The target is the cell division protein BolA from an unclassified gammaproteobacterium: MQSLGTGDECTRVAMLQSPVFKGGGMDLAKLEIEMKDQLNADQVELALDGNRLSVLAVASCFSDLNRVKRQQKVYAFLNAFIADGTLHAVSIKALSPEELS

The starting binder is a nanobody (VHH): QVQLQESGGGSVQAGGSLTLSCAASGYTGVILQMGWFRQAPGKENEGVAAIDFVLDTTTYADSVKGRFTISRDNAKDTVYLRMNSLKPEDTAIYYCASFILNLDEDEGYRYWGQGTQVTVSS

Structure prediction before any mutation:
Amino acid sequence: MQSLGTGDECTRVAMLQSPVFKGGGMDLAKLEIEMKDQLNADQVELALDGNRLSVLAVASCFSDLNRVKRQQKVYAFLNAFIADGTLHAVSIKALSPEELS
Amino acid sequence: QVQLQESGGGSVQAGGSLTLSCAASGYTGVILQMGWFRQAPGKENEGVAAIDFVLDTTTYADSVKGRFTISRDNAKDTVYLRMNSLKPEDTAIYYCASFILNLDEDEGYRYWGQGTQVTVSS
């Protein structure tokens, strides 16, 4: 079963590795690759400053999502780091490719 | 102003139970996650349990799995932490925490309650 039955263009990400509160810090390169792959994104850039993360994600699936839904899609990749206290603030810029210009 | 109002802390004998509650108010955005952290004397703050409002999932620290249950009241922006089979090592200040998306700035922030003491006597 390739899809989890969501049917949405931006696939539900609930299947992310989930051992919340495991040790180990954030691996930005791995997270970036995972986000780019699962969103089928043109671009993902992550910047971490202490416990604040900035995210730029550019994906065509965002064209059909309102601002809140876009935020929620990206947030889903971060929930474990929020739950374990790694992140205290997140800034997310989620754009369609057309919005870059 | 965002406010997280905690209640339910106190003292109990080992093996006992307590239920904490936390109600969120005064926010102007979307709650993405609510949960509980704790800090024991001389220890760092650690996550205890969280409920993800986007994914509808709950998560627990390994040390509390099977003993603690987090739940939410859909009508009230309130979460509960039911703590069973309490051990002296659960003694800590428990903090409600909420991660709330600010729609004006596309930024999410963590907010904290004032903390409530839980003391478990052996």

The site on BolA has a helical side, running from Arg67 to Asp84, and a strand, Ala89 to Ile92, joined by a loop that carries His88. The nanobody lays CDR1 and CDR2 against the helical side, while CDR3 pairs backbone to backbone with the strand and reaches across to the target's Arg67. Residues are numbered sequentially along each chain, without an antibody scheme. All structures and outcomes here are computational predictions, and none has been measured.

## Round 1: I100R, Y109K, R110M

Three CDR3 positions change together. Ile100 has no persistent contact, Tyr109 rests on the target's Ala89, and Arg110 lies against the target's Ile82 and His88, hydrogen bonding to the backbone of Ile82 and Leu87.

The variant is superior by the score and becomes the running best. Met110 keeps the packing and a main-chain bond to His88 but gives up the side-chain bonds, Lys109 only grazes His88 and Ala89, and Arg100 finds no steady partner. Contacts are mostly lost, so they do not explain the gain, and no single substitution can take the credit.

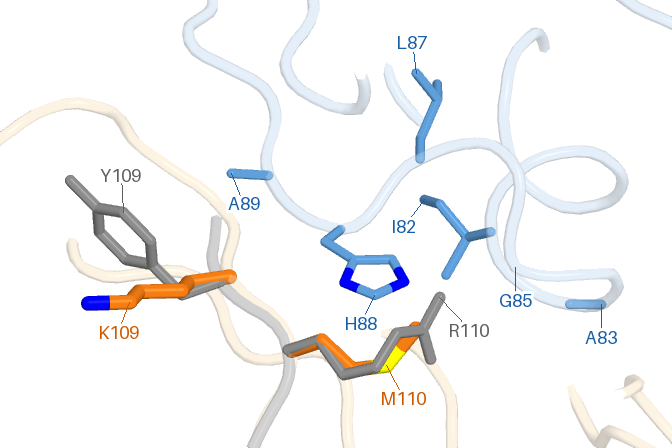
R110M and Y109K, with old side chains in gray, new ones in orange, and target residues including Ile82, His88 and Ala89 in blue. Here and below, any dashes link polar atoms that lie close in one sampled model; the discussion ignores those that don't recur across predictions.

## Round 2: Q33W

Gln33 in CDR1 hydrogen bonds to the target's Tyr75 and to the backbone of Asn79 and Ala83, while packing against Ile82 and Ala83.

Tryptophan is expected to hurt badly. It retains that packing but makes none of the hydrogen bonds, and the binder's Ala50 comes off Ala83. A slim amide that both donates and accepts hydrogen bonds probably fits here in a way a bulky indole cannot.

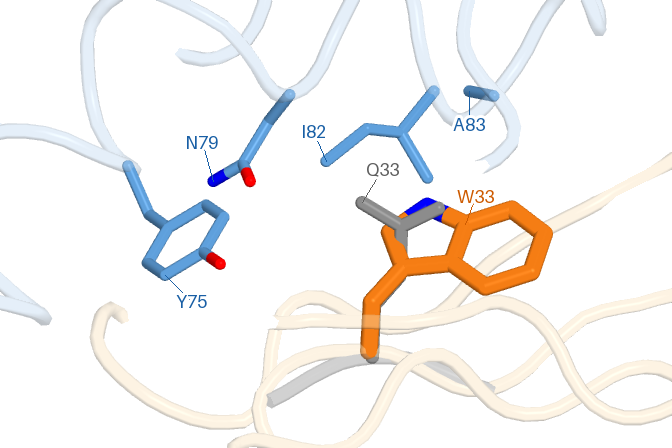
Q33W beside the target's Tyr75, Asn79, Ile82 and Ala83.

## Round 3: F99W, L101Y, L103Y

In CDR3, Phe99 sits against the target's Tyr75, Ile82 and Val90, and Leu101 against Gln71. Leu103 touches the target's Val68 and bonds through its backbone to Arg67.

This set is far inferior by the score. No reliable binding pose emerges, so there are no new contacts to read. Enlarging three side chains at once may overcrowd the loop's contact face.

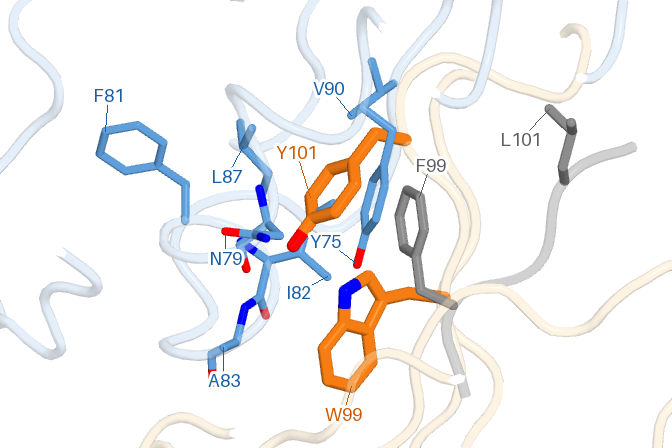
F99W and L101Y laid onto the earlier design's pose, near the target's Tyr75, Ile82 and Val90.

## Round 4: V54P

Val54 in CDR2 leans on the target's Gln72.

Proline leaves the score about level and is not kept. It touches the same glutamine, and the binder's Trp112 picks up the target's His88. One compact nonpolar residue seems to serve about as well as the other.

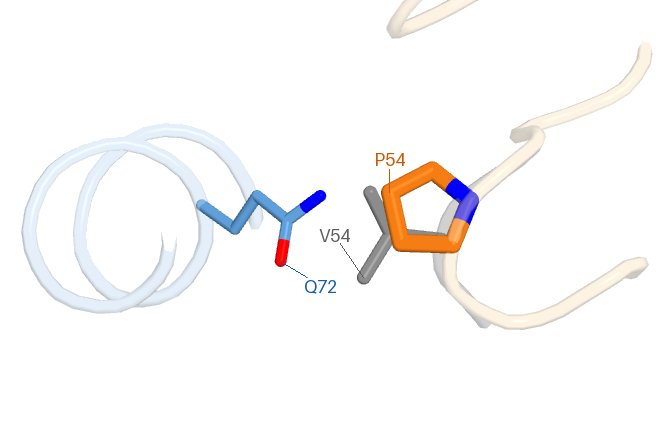
V54P next to the target's Gln72.

## Round 5: L103Y

This time Leu103 changes alone, at the point where CDR3 meets the target's Arg67 and Val68.

The substitution is expected to hurt. Tyrosine preserves both contacts, and the binder even adds a hydrogen bond from Asp106 to the target's Gln71. The contacts leave the decline unexplained, though a rigid ring may fit against valine less well than leucine does.

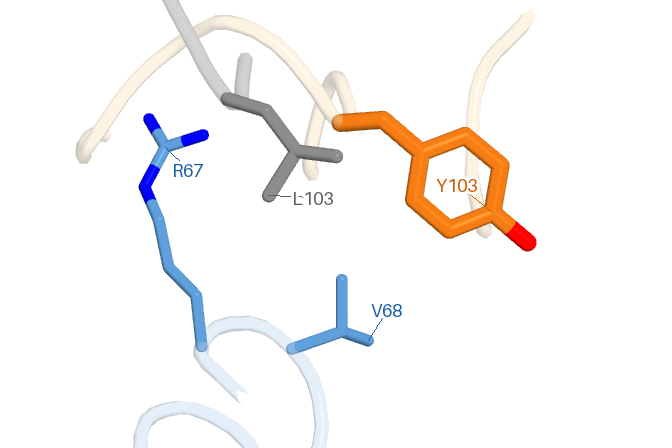
L103Y with the target's Arg67 and Val68.

## Round 6: L103F

Phenylalanine now replaces the same leucine, which has its side chain on the target's Val68 and its backbone bonded to Arg67.

By the score, the result is inferior to the running best. Phe103 holds no lasting contact, and the binder's Thr59 leaves the target's Phe21. Since both aromatics fall short, the trouble probably lies in the ring's size or shape more than in tyrosine's hydroxyl.

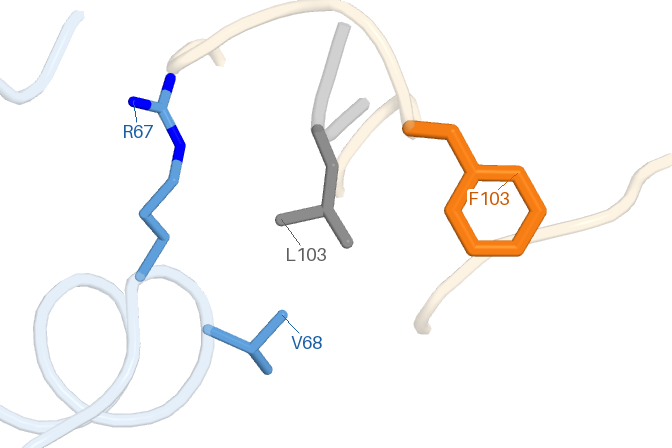
L103F with the target's Arg67 and Val68.

## Round 7: L32M

Leu32 in CDR1 meets the target's Tyr75 through both packing and a backbone hydrogen bond.

Methionine is expected to make little difference, so leucine stays. Met32 spreads over the target's Gln72 and Tyr75 but lacks the hydrogen bond. The wider packing may offset that loss, or the bond may contribute little.

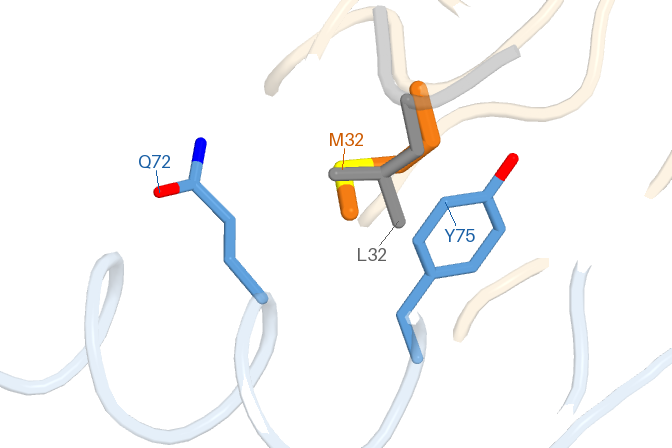
L32M beside the target's Gln72 and Tyr75.

## Round 8: L32I, D106S, G108L

Leu32, on the target's Tyr75, changes along with two CDR3 residues. Asp106 forms a salt bridge with the target's Arg67 and pairs its backbone with Ile92, while Gly108 pairs with the target's Val90.

The combination scores about the same as the running best and is set aside. Both strand pairings survive, and Leu108 adds packing against Ile92, but the salt bridge and the backbone bond to Tyr75 disappear. Gains and losses may cancel. Position 108 evidently has room for a side chain.

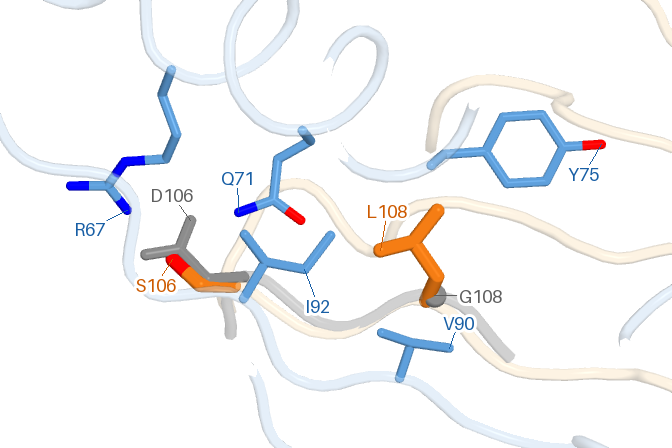
G108L and D106S among the target's Arg67, Gln71, Tyr75, Val90 and Ile92.

## Round 9: L32F, L55N, G108D

Each CDR receives one substitution. Beforehand, Leu32 contacts the target's Tyr75, Leu55 rests on the target's Leu16, and Gly108 bonds to the backbone of the target's Val90.

Together they are expected to hurt. Phe32 covers the target's Gln71, Gln72 and Tyr75, and Asp108 hydrogen bonds to Gln71 and Tyr75. However, Asn55 has no stable partner, and the binder's Asp106 loses its links to the target's Arg67 and Ile92. Another carboxylate in this acidic stretch might displace the loop, but the three effects cannot be separated.

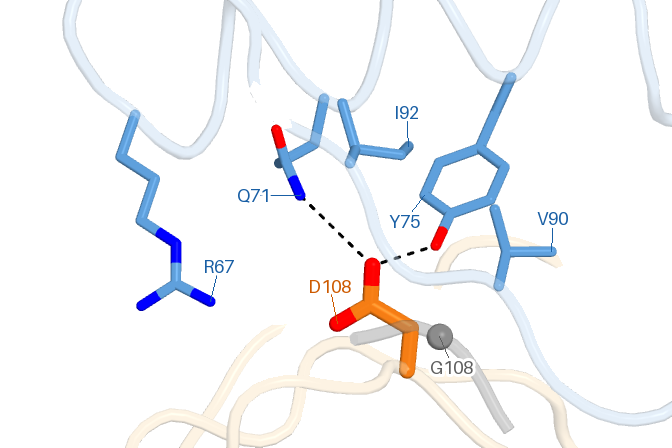
G108D among the target's Arg67, Gln71, Tyr75, Val90 and Ile92.

## Round 10: M110R

Met110, which lies on the target's Ile82 and His88, reverts to the starting arginine.

The score hardly moves, and methionine is retained. Arg110 regains its hydrogen bonds to the target backbone at Ile82 and Leu87 but lacks methionine's packing. Both residues pair main chains with His88, which may be what matters more. This also suggests that R110M alone does not account for the gain in round 1.

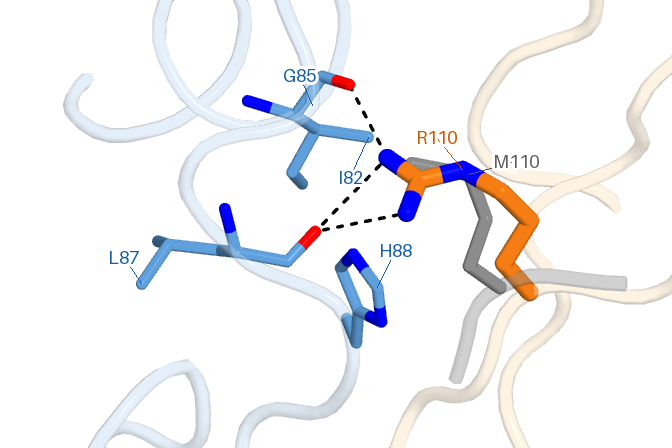
M110R near the target's Ile82, Gly85, Leu87 and His88.

## Round 11: K109M

Lys109 in CDR3 makes only glancing contact with the target's His88 and Ala89.

Methionine is expected neither to help nor to hurt, and lysine remains. Met109 brushes the same residues and the target's Arg52. With so little contact, it probably matters little which of these flexible side chains is present.

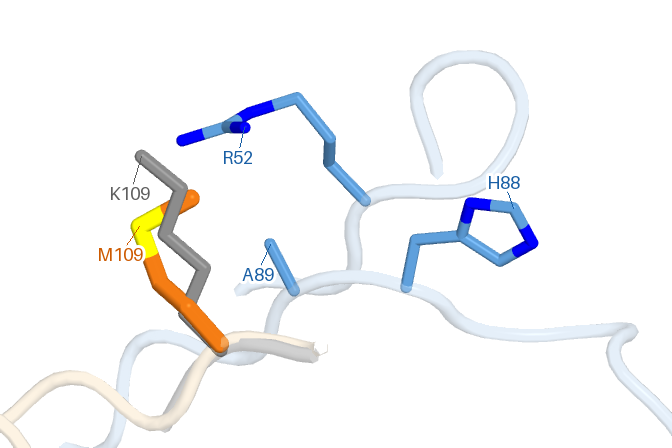
K109M near the target's Arg52, His88 and Ala89.

## Round 12: F53Y

Phe53 in CDR2 has no consistent contact with BolA, and the substitution adds just a hydroxyl.

The variant is superior by the score, so Tyr53 joins the running best. The tyrosine has no consistent contact either, and the interface offers no explanation. An effect on the conformation or solvation of CDR2 is possible, but that is conjecture.

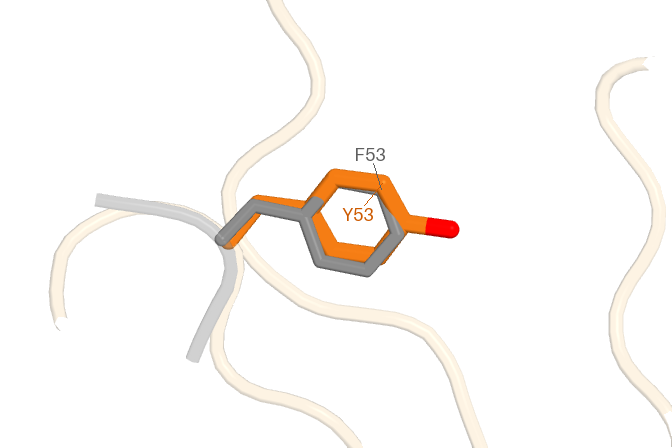
F53Y, with no target residue close enough to be drawn.

## Round 13: Q33W

Tryptophan is tried at position 33 with Tyr53 now in place. Gln33 still bonds to the target's Tyr75, Asn79 and Ala83 and packs against Ile82 and Ala83.

This version is inferior by the score. Trp33 keeps only the Ala83 packing, and the binder's Leu32, Phe37 and Ala50 each lose a contact. The indole likely both removes the polar network and pushes its neighbors away from the target.

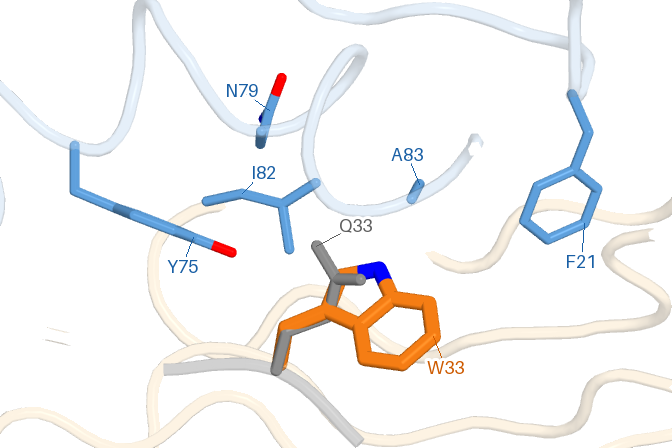
Q33W with the target's Phe21, Tyr75, Asn79, Ile82 and Ala83.

## Round 14: T59S

Thr59 in CDR2 touches the target's Phe21, outside the main site.

Serine is essentially neutral by the score and is not carried forward. It still reaches Phe21, which suggests that threonine's methyl group is dispensable.

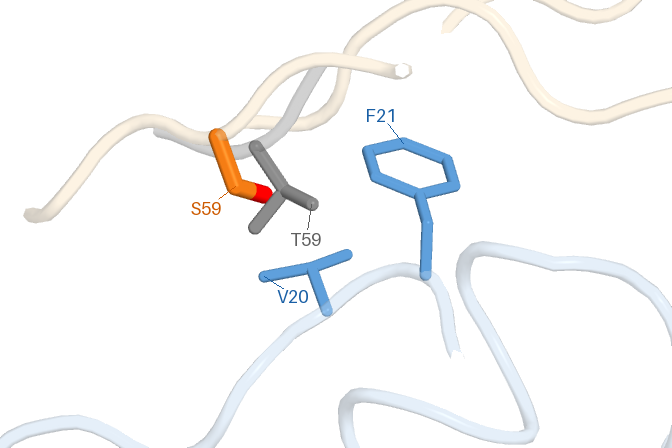
T59S beside the target's Val20 and Phe21.

## Round 15: Q33Y

Tyrosine takes the place of Gln33, the hydrogen-bonding partner of the target's Tyr75, Asn79 and Ala83.

It is expected to hurt a great deal. The ring lies against the target's Ile82 and Ala83, but its hydroxyl recovers none of glutamine's bonds, and the binder's Leu32 and Ala50 lose contacts too. As with tryptophan, aromatic packing appears to be a poor exchange for a well-placed amide.

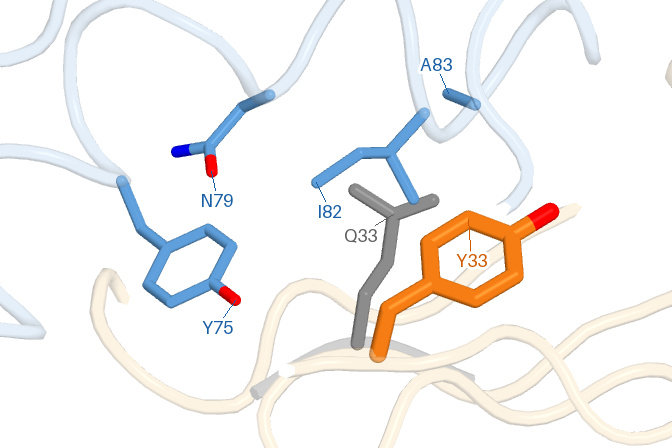
Q33Y with the target's Tyr75, Asn79, Ile82 and Ala83.

## Round 16: V30F, L32S, E107L

In the running best, Val30 and Leu32 of CDR1 contact the target's Val68 and Tyr75 respectively. Glu107 of CDR3 forms a salt bridge with the target's Arg52.

The score places this variant far below the running best. Phe30 moves to the target's Gln72, Ser32 touches Tyr75 without the backbone bond, and Leu107 merely skims the target's Gln71, Val90 and Ser91. The binder's Gln33 and Leu101 also lose packing. The missing salt bridge and a shifted CDR1 could both contribute.

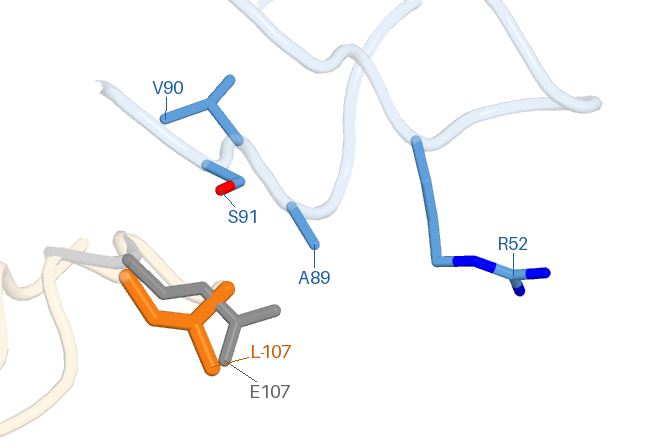
E107L near the target's Arg52, Ala89, Val90 and Ser91.

## Round 17: F99R, L103F, G108V

Phe99 occupies the patch formed by the target's Tyr75, Ile82 and Val90. Further along CDR3, Leu103 meets the target's Arg67 and Val68, and Gly108 pairs with Val90.

These substitutions are expected to hurt severely, and the nanobody no longer settles into a credible pose. Placing a charge on a hydrophobic patch is a plausible cause, but L103F is already unfavorable alone, and valine's effect is not isolated.

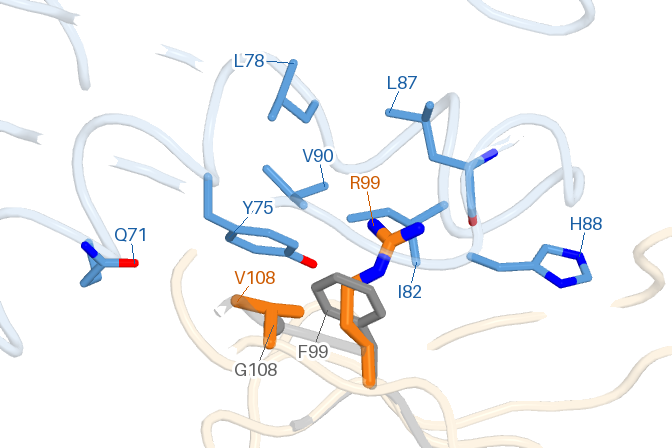
F99R and G108V laid onto the earlier design's pose, near the target's Gln71, Tyr75, Ile82 and Val90.

## Round 18: G108Q

Gly108 now changes by itself. Its only contact is the main-chain hydrogen bond with the target's Val90.

Glutamine is superior by the score and enters the running best. It preserves that pairing and hydrogen bonds to both the side chain and the backbone of the target's Gln71. Elsewhere, the binder's Trp112 gains the target's His88, while Thr59 lets go of the target's Phe21. The likely benefit is that one uncharged residue now grips both the strand and the helix.

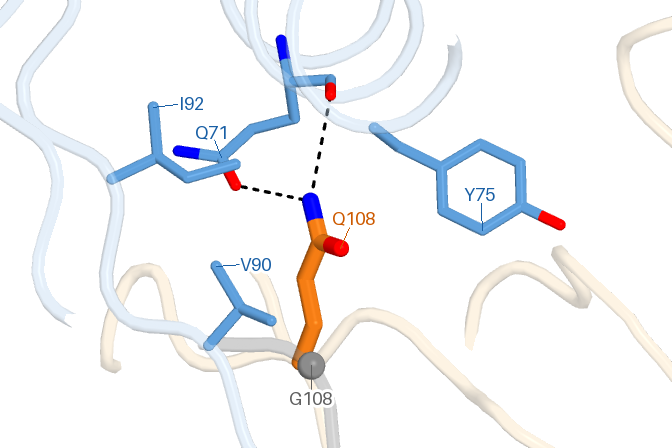
G108Q among the target's Gln71, Tyr75, Val90 and Ile92.

## Round 19: Q33R, F99I, L103F

Gln33 supplies hydrogen bonds to the target's Tyr75, Asn79 and Ala83. Phe99 covers the target's Tyr75, Ile82 and Val90, and Leu103 lies against the target's Arg67 and Val68.

Replacing all three gives a design far inferior by the score, with no trustworthy pose to inspect. Disturbing several anchoring points at once is the probable reason, although their shares are unknown.

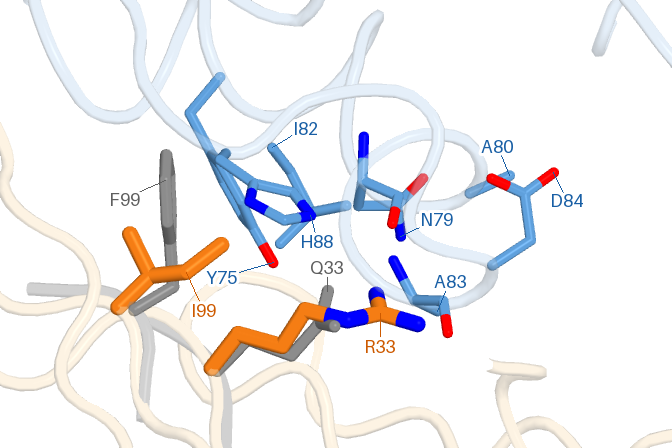
Q33R and F99I laid onto the earlier design's pose, near the target's Tyr75, Asn79, Ile82 and Ala83.

## The resulting design and its interface

The best design overall is the one from round 18: QVQLQESGGGSVQAGGSLTLSCAASGYTGVILQMGWFRQAPGKENEGVAAIDYVLDTTTYADSVKGRFTISRDNAKDTVYLRMNSLKPEDTAIYYCASFRLNLDEDEQKMYWGQGTQVTVSS

It carries F53Y, I100R, G108Q, Y109K and R110M. By the score it is far superior to the start, and its interface is predicted with confidence.

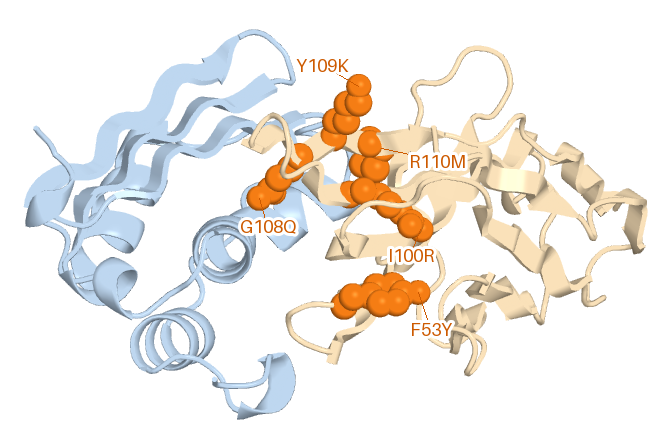
The whole final complex, with the target in pale blue, the binder in pale orange, and side chains that differ from the start as orange spheres.

The predictions favor a binder that holds BolA's helical side and its strand together. On the helical side, the clearest preference is for glutamine at binder position 33, bonding to the target's Tyr75 and the backbone of Asn79 and Ala83. Leucine is preferred to aromatic rings at binder position 103, against the target's Arg67 and Val68. The binder's Phe99 and Leu101 supply nonpolar packing between these points, although they are only ever changed in combination, so the case for them is less direct.

Along the strand and its loop, the favored design pairs the backbone of binder positions 108 and 110 with the target's Val90 and His88. Glutamine at 108 adds a bridge to the target's Gln71, while either methionine or arginine serves at 110. Tyrosine is favored at binder position 53 for reasons the contacts do not reveal, and the single substitutions tried at 32, 54, 59 and 109 change little.

The predictions argue against aromatic side chains at binder positions 33 and 103, and against remodeling Phe99 together with other anchoring residues. Extra contacts alone are a poor guide to predicted binding: the clearest gain at the interface comes from adding hydrogen bonds while leaving the central packing and the pairing with the target's Val90 and His88 in place.